# A nanobody against a Balneolaceae MIP18 family-like protein

The starting design is a 116-residue nanobody (VHH) that sits against an acidic patch on its target, a MIP18 family-like domain-containing protein from Balneolaceae. All structures and binding effects described here are computed, not measured.

Target sequence: MDSTPIDRRTIVRQLRDVIDPELGVNIVDLGLVYNILIGDDKVVLEYTVTTPGCPMRRYLQQEIEKALESIEEIDNYEAKIVWEPEWNVDMIKDDVEFFAHPPPQQRV

Starting design: QLQLVESGGGLVQAGGSMRLSCAASGSIVIKERGWHRQAPGKQRELVAAIRSTSTYYDDSVKGRFTISRDNTKNTVYLQMNSLKVEDTAVYYCARIRRRTGRGDYWGQGTQVTVSS

Folding the sequences together gives this model.
Amino acid sequence: MDSTPIDRRTIVRQLRDVIDPELGVNIVDLGLVYNILIGDDKVVLEYTVTTPGCPMRRYLQQEIEKALESIEEIDNYEAKIVWEPEWNVDMIKDDVEFFAHPPPQQRV
Amino acid sequence: QLQLVESGGGLVQAGGSMRLSCAASGSIVIKERGWHRQAPGKQRELVAAIRSTSTYYDDSVKGRFTISRDNTKNTVYLQMNSLKVEDTAVYYCARIRRRTGRGDYWGQGTQVTVSS
Repeated sequence: MDSTPIDRRTIVRQLRDVIDPELGVNIVDLGLVYNILIGDDKVVLEYTVTTPGCPMRRYLQQEIEKALESIEEIDNYEAKIVWEPEWNVDMIKDDVEFFAHPPPQQRV
Repeated sequence: QLQLVESGGGLVQAGGSMRLSCAASGSIVIKERGWHRQAPGKQRELVAAIRSTSTYYDDSVKGRFTISRDNTKNTVYLQMNSLKVEDTAVYYCARIRRRTGRGDYWGQGTQVTVSS
């Protein structure tokens, strides 16, 4: 009998390794992860993107799937893009550091 | 609804090669899938399984069969080389339950016939 439940914190930790390529911040701290639905048979991740027309959407989907794939306790998963509520900058966590590109060079 | 669909079976001469495909419907990613086979009058037996990058093979097919995944197509493949008449069976794809090793979401099966 396997009594080891899937830990939401483990999922969140792995998702922090997924970086939005436009803003250079992980998708958890950007508030792009709306829901983690842990069921008996699968984990469903509901997430969104900063703009609906983002050309990096497939890249982000693939990185999310790599993160979920790496979690041994997850047997089946689905990463679903959702559009409601529409993402906005107020969803960004308060302690986020922005590195959308390499930090600007400082004047000497 | 999740469905697994096998394809690629048929008639092949002994010593020949064949590739089976197991496509999963929808957007659900299944980390562990396996190929089973059932010859006439025999019990269904696990032939090969894959979870992420880890693989399992029954001793009767080691070195001849290769299982692989393509997550972008939600598909698992079984490359069968050096086929023998004893490999003749209906081949089924299923999800493998990690805790029990039992299969579920069985496909309809694809016939593989190896002639001498």

Residues are numbered sequentially along each chain, not by an antibody scheme. The binder's CDR1 lies along a target strand: Ser27 hydrogen-bonds to target Glu78, Ile28 rests against target Lys42 and Glu78, and Val29 pairs its backbone with that of target Tyr77. Binder Lys31 reaches the stretch where a target helix gives way to the loop before this strand.

In CDR2, Arg51 forms salt bridges with target Glu72 and Asp75, while Ser52 and the framework residue Arg69 both engage target Glu69. In CDR3, Arg95 pairs with target Asp41 and Arg98 leans on target Glu72. Each trial makes a substitution in the baseline, meaning the best design so far.

## The CDR1 strand pairing and the acidic loop

Trial 1. After Val29→Ile, the binder is predicted to gain affinity over the starting design. Both residues make the backbone hydrogen bond with target Tyr77 and lie against that residue. Isoleucine keeps the β-branched shape that suits a strand and adds a carbon, so it may fill the space beside the ring more fully. Ile29 is carried forward.

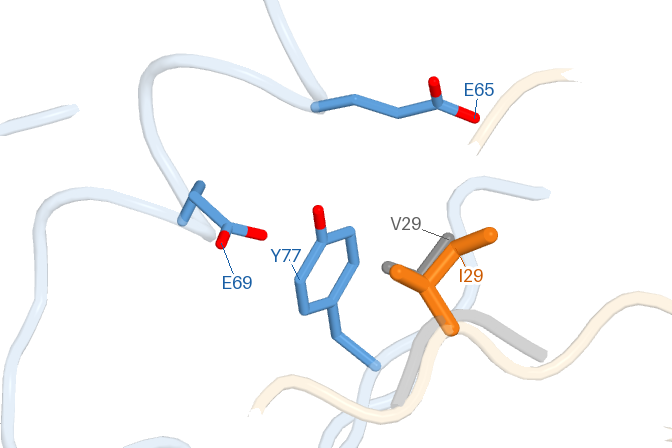
Val29→Ile, with the old side chain in gray, the new one in orange, and target Glu65, Glu69 and Tyr77 in blue. In every panel, a dashed line is a polar contact in that particular model; the text follows the consensus of the predictions, so the two can differ.

Trial 2. Per the model, Arg98→Glu probably lowers affinity for the target sharply. In the baseline, this CDR3 arginine now rests against target Asp75. Glutamate instead brings a negative charge close to target Glu72 and Asp75, and repulsion from that acidic loop is the likely cost. Arg98 stays.

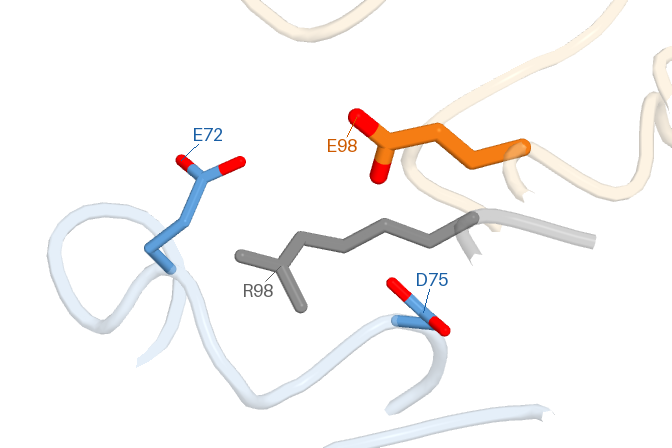
Arg98→Glu, shown with target Glu72 and Asp75.

Trial 3. The change is Arg98→Tyr, and the predicted effect is a looser hold on the target. Where arginine lies against target Asp75, tyrosine makes a backbone hydrogen bond to it, and also touches and hydrogen-bonds to target Glu72. Elsewhere, binder Ile28 and Arg95 gain contacts with target Asn76, and binder Arg97 gains a salt bridge to target Asp75. These additions do not explain the loss, and they show that a busier interface need not be a better one. The baseline is unchanged.

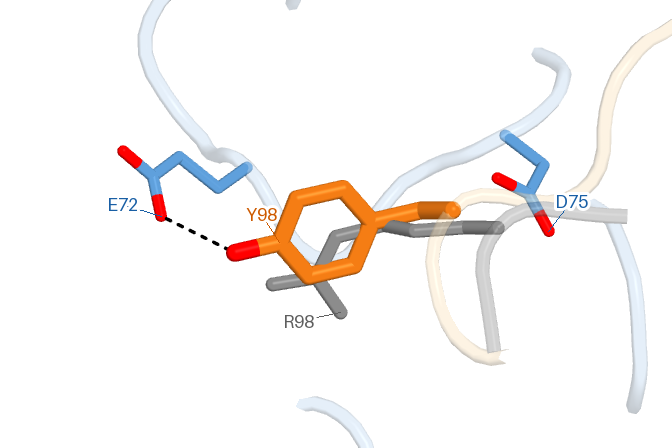
Arg98→Tyr, shown with target Glu72 and Asp75.

## CDR1 and CDR2 at the end of the target helix

Trial 4. Lys31→Tyr renders the binder far less potent in predicted binding. The CDR1 lysine hydrogen-bonds to the backbone of target Glu69, Ile71 and Ile74, pairs its own backbone with target Asp75, and nestles among target Glu69, Ile74, Asp75 and Tyr77. The tyrosine variant cannot be placed reliably, so its contacts are unknown. A compact ammonium group suits the carbonyls left exposed at a helix end, and a bulky neutral ring presumably cannot stand in for it. Lys31 is retained.

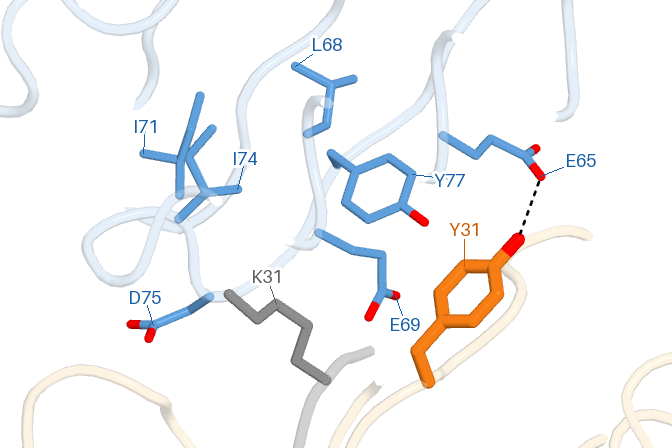
Lys31→Tyr, shown with target Glu65, Leu68, Glu69, Ile71, Ile74, Asp75 and Tyr77.

Trial 5. Judged against the baseline, the Ser52→Asp variant's modelled hold on the target is much looser. Serine in CDR2 hydrogen-bonds to Glu69 on the target helix. Aspartate still touches that glutamate but loses the bond, and it probably suffers from setting one carboxylate beside another. The binder keeps Ser52.

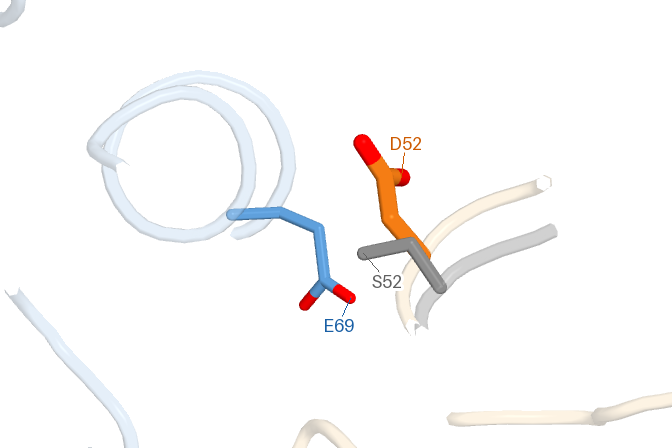
Ser52→Asp, shown with target Glu69.

## CDR3 at the rim of the interface

Trial 6. After Arg97→Lys, the binder is expected to show about the same affinity as the baseline. Neither side chain makes a lasting contact with the target, and the positive charge is preserved, which fits a neutral result. The substitution is not adopted.

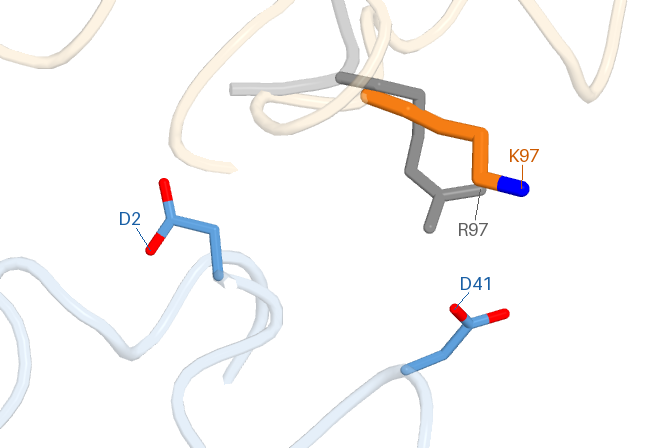
Arg97→Lys, shown with target Asp2 and Asp41.

Trial 7. Per the model, Arg97→Asn probably boosts affinity for the target. Like arginine, asparagine has no consistent target partner, and the only contact change is that binder Lys31 no longer lies against target Tyr77. The contacts therefore leave the gain unexplained, though an effect on the shape or charge of CDR3 is possible. Asn97 joins Ile29 in the baseline.

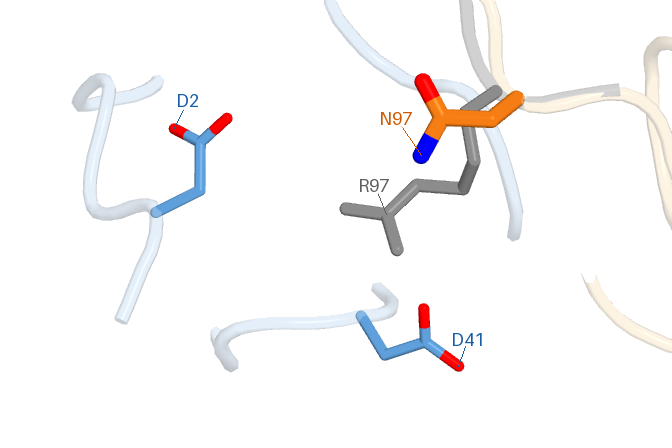
Arg97→Asn, shown with target Asp2 and Asp41.

Trial 8. The change is Arg98→His, and the computed effect is a tighter hold. In the current baseline, arginine both touches target Asp75 and forms a salt bridge with it. Histidine only grazes target Glu72 and Asp75, while binder Ile29 gains contact with Glu65 on the target helix. Histidine may let CDR1 settle more favorably, enough to outweigh the lost salt bridge. His98 is carried forward.

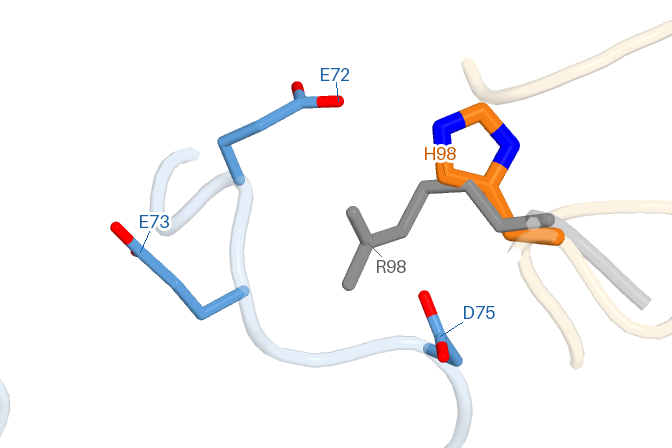
Arg98→His, shown with target Glu72, Glu73 and Asp75.

Trial 9. His98→Leu is predicted to render the binder much less potent at binding the target. Histidine's light touch on target Glu72 and Asp75 gives way to no persistent contact, and binder Ile29 parts from target Glu65. A purely hydrophobic side chain may be a poor neighbor for this charged loop. His98 stays.

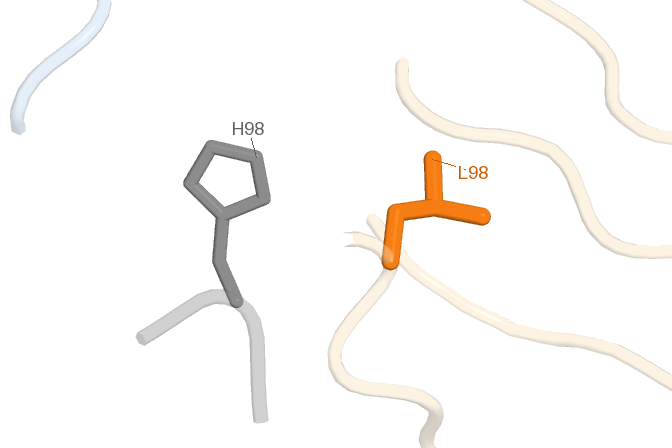
His98→Leu, with the old binder laid onto the new pose and no target residue near enough to draw.

Trial 10. Judged against the baseline, the His98→Tyr variant's predicted hold is far looser. Both rings merely brush target Glu72 and Asp75, so the contacts do not account for the difference. Tyrosine also loses to arginine in trial 3, which suggests that an aromatic ring alone is not what this position needs. The baseline stands.

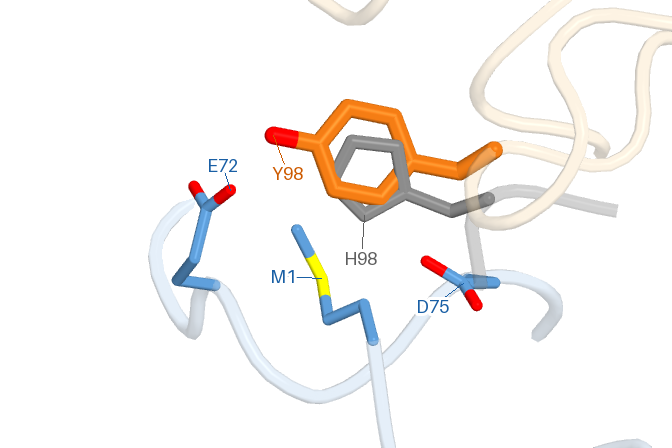
His98→Tyr, shown with target Met1, Glu72 and Asp75.

## CDR1 on either side of Lys31

Trial 11. After Glu32→Ala, the binder is predicted to lose affinity relative to the baseline. Neither residue is in regular contact with the target, so no direct interaction explains this. The glutamate may help to hold the binder's own loops in position. Evidently, removing a negative charge is not automatically useful against an acidic site, and Glu32 is retained.

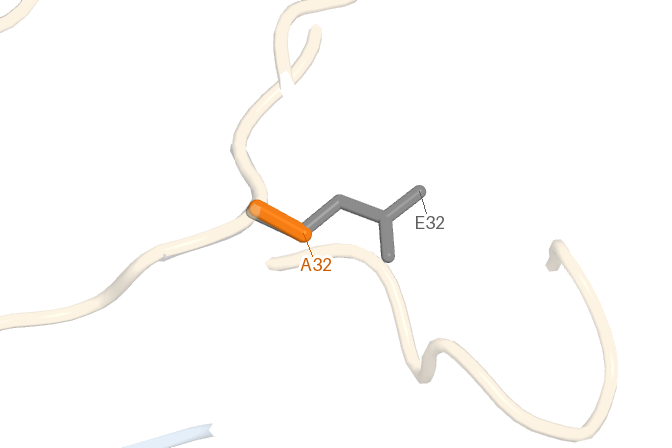
Glu32→Ala, with no target residue near enough to draw.

Trial 12. Per the model, Ile29→Lys probably leaves affinity about where it is. Lysine keeps the backbone hydrogen bond to target Tyr77 and, like isoleucine, lies against target Glu65 and Tyr77. Binder Asn71 also gains a hydrogen bond to that tyrosine. The hydrocarbon stem of lysine seems able to do the same packing job, while its charge brings no evident benefit. Ile29 remains in the baseline.

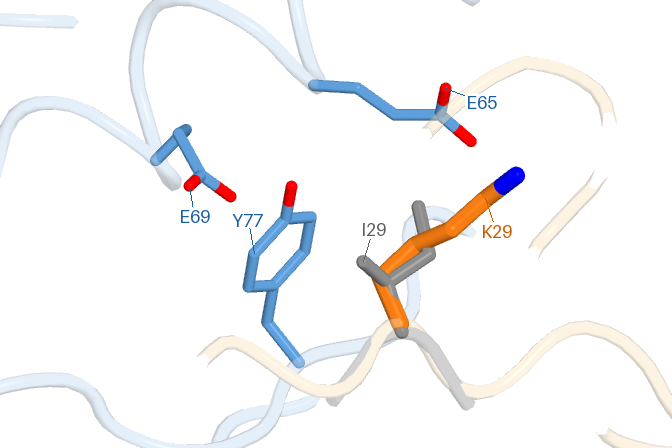
Ile29→Lys, shown with target Glu65, Glu69 and Tyr77.

## Contacts with the target loops across the CDRs

Trial 13. The change is Arg95→Met, and the modelled effect is a much looser hold. This CDR3 arginine forms a salt bridge with target Asp41 and rests on target Asn76. Methionine maintains neither contact, and binder Ile29 loses its contact with target Glu65 as well. Because methionine is also long and flexible, the missing charged group is the likely cause. Arg95 stays.

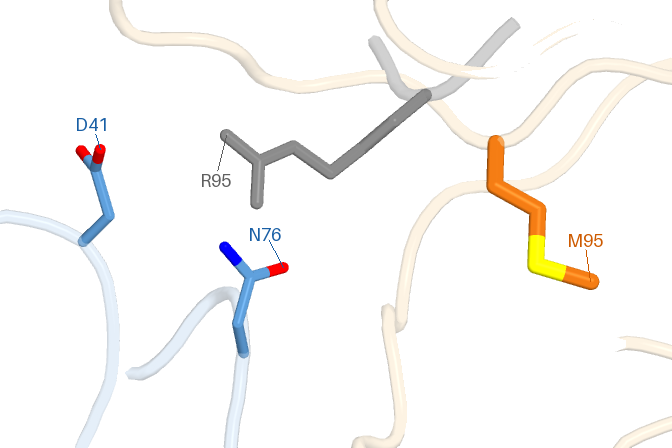
Arg95→Met, shown with target Asp41 and Asn76.

Trial 14. His98→Glu renders the binder far less potent in computed binding. The nanobody adopts a different pose, in which position 98 no longer skims target Glu72 and Asp75 and instead makes a backbone hydrogen bond to target Arg8. Taken with trial 2, this suggests that the acidic loop does not tolerate a negative charge here. His98 is kept.

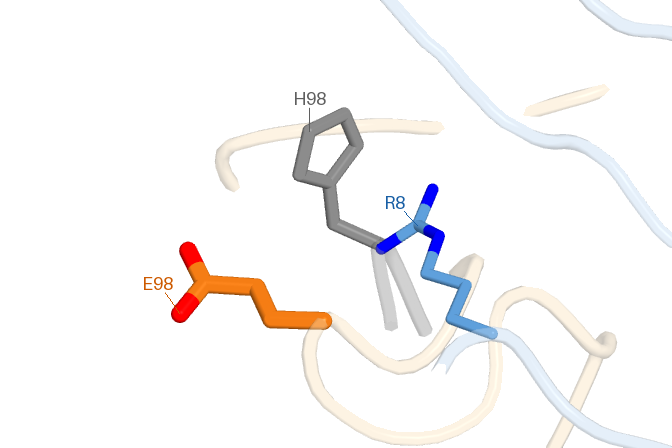
His98→Glu, shown with target Arg8 and the old binder laid onto the new pose.

Trial 15. Judged against the baseline, the Arg51→Lys variant's hold is predicted to be much looser. The CDR2 arginine bridges target Glu72 and Asp75 and hydrogen-bonds to the backbone of target Glu72. Lysine keeps only the salt bridge to that glutamate. Meanwhile, binder His98 comes to rest on target Asp75, and binder Ile29 leaves target Glu65. Charge alone appears insufficient: arginine's broad guanidinium group can span partners that lysine's smaller tip does not reach together. Arg51 stays.

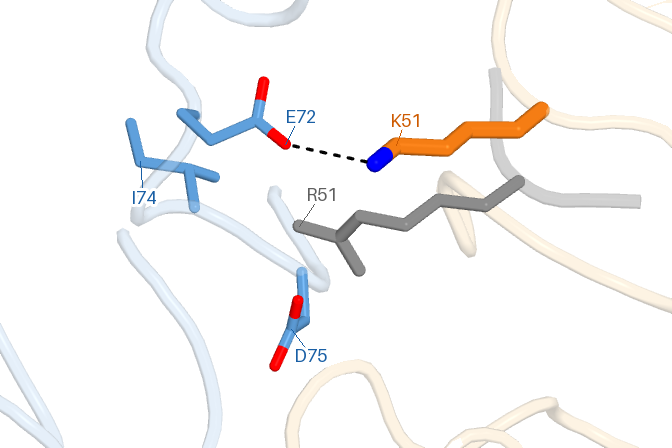
Arg51→Lys, shown with target Glu72, Ile74 and Asp75.

Trial 16. After Lys31→Glu, the binder is expected to show a large loss in affinity. As with tyrosine at this position, no dependable bound arrangement emerges. Glutamate cannot donate the hydrogen bonds that lysine makes to the backbone of target Glu69, Ile71 and Ile74, and its charge probably clashes with the acidic surroundings. Lys31 is retained.

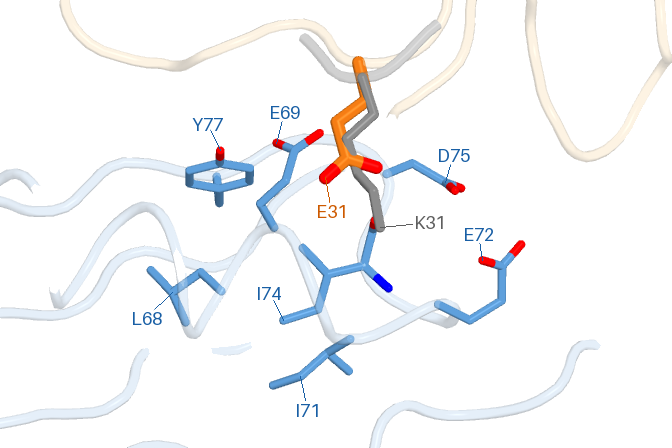
Lys31→Glu, with the variant laid onto the earlier design's pose beside target Leu68, Glu69, Ile71, Glu72, Ile74, Asp75 and Tyr77.

## The whole interface

The best design overall carries Val29→Ile/Arg97→Asn/Arg98→His. It is predicted to bind far better than the starting design, and its interface is modelled with confidence.

Final design: QLQLVESGGGLVQAGGSMRLSCAASGSIIIKERGWHRQAPGKQRELVAAIRSTSTYYDDSVKGRFTISRDNTKNTVYLQMNSLKVEDTAVYYCARINHRTGRGDYWGQGTQVTVSS

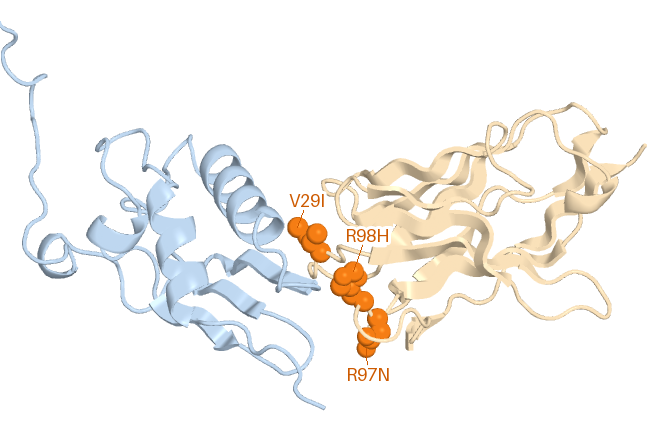
The final complex, with the target in pale blue, the binder in pale orange, and the side chains that differ from the start as orange spheres.

The predictions favor a binder that meets this acidic site with precisely placed positive groups and hydrogen-bond donors. The interface rests on lysine at binder position 31 for the target backbone at the helix end, arginine at 51 for target Glu72 and Asp75, and arginine at 95 for target Asp41. A small neutral donor, serine, suits position 52 beside target Glu69. Binder Ser27, Ile28 and Arg69 also make contacts, but their importance is untested.

Along the strand, the predictions favor a residue at binder position 29 that keeps the backbone pairing and offers more hydrocarbon than valine, with isoleucine and lysine faring about equally. At the CDR3 rim they prefer asparagine at 97 and histidine at 98 to arginine, although neither makes much direct contact.

The substitutions to avoid, on these predictions, are acidic residues at binder positions 31, 52 and 98, tyrosine at 31 or 98, leucine at 98, methionine at 95, and even the conservative lysine at 51. Binder Glu32 is better kept than trimmed to alanine, despite having no steady partner on the target.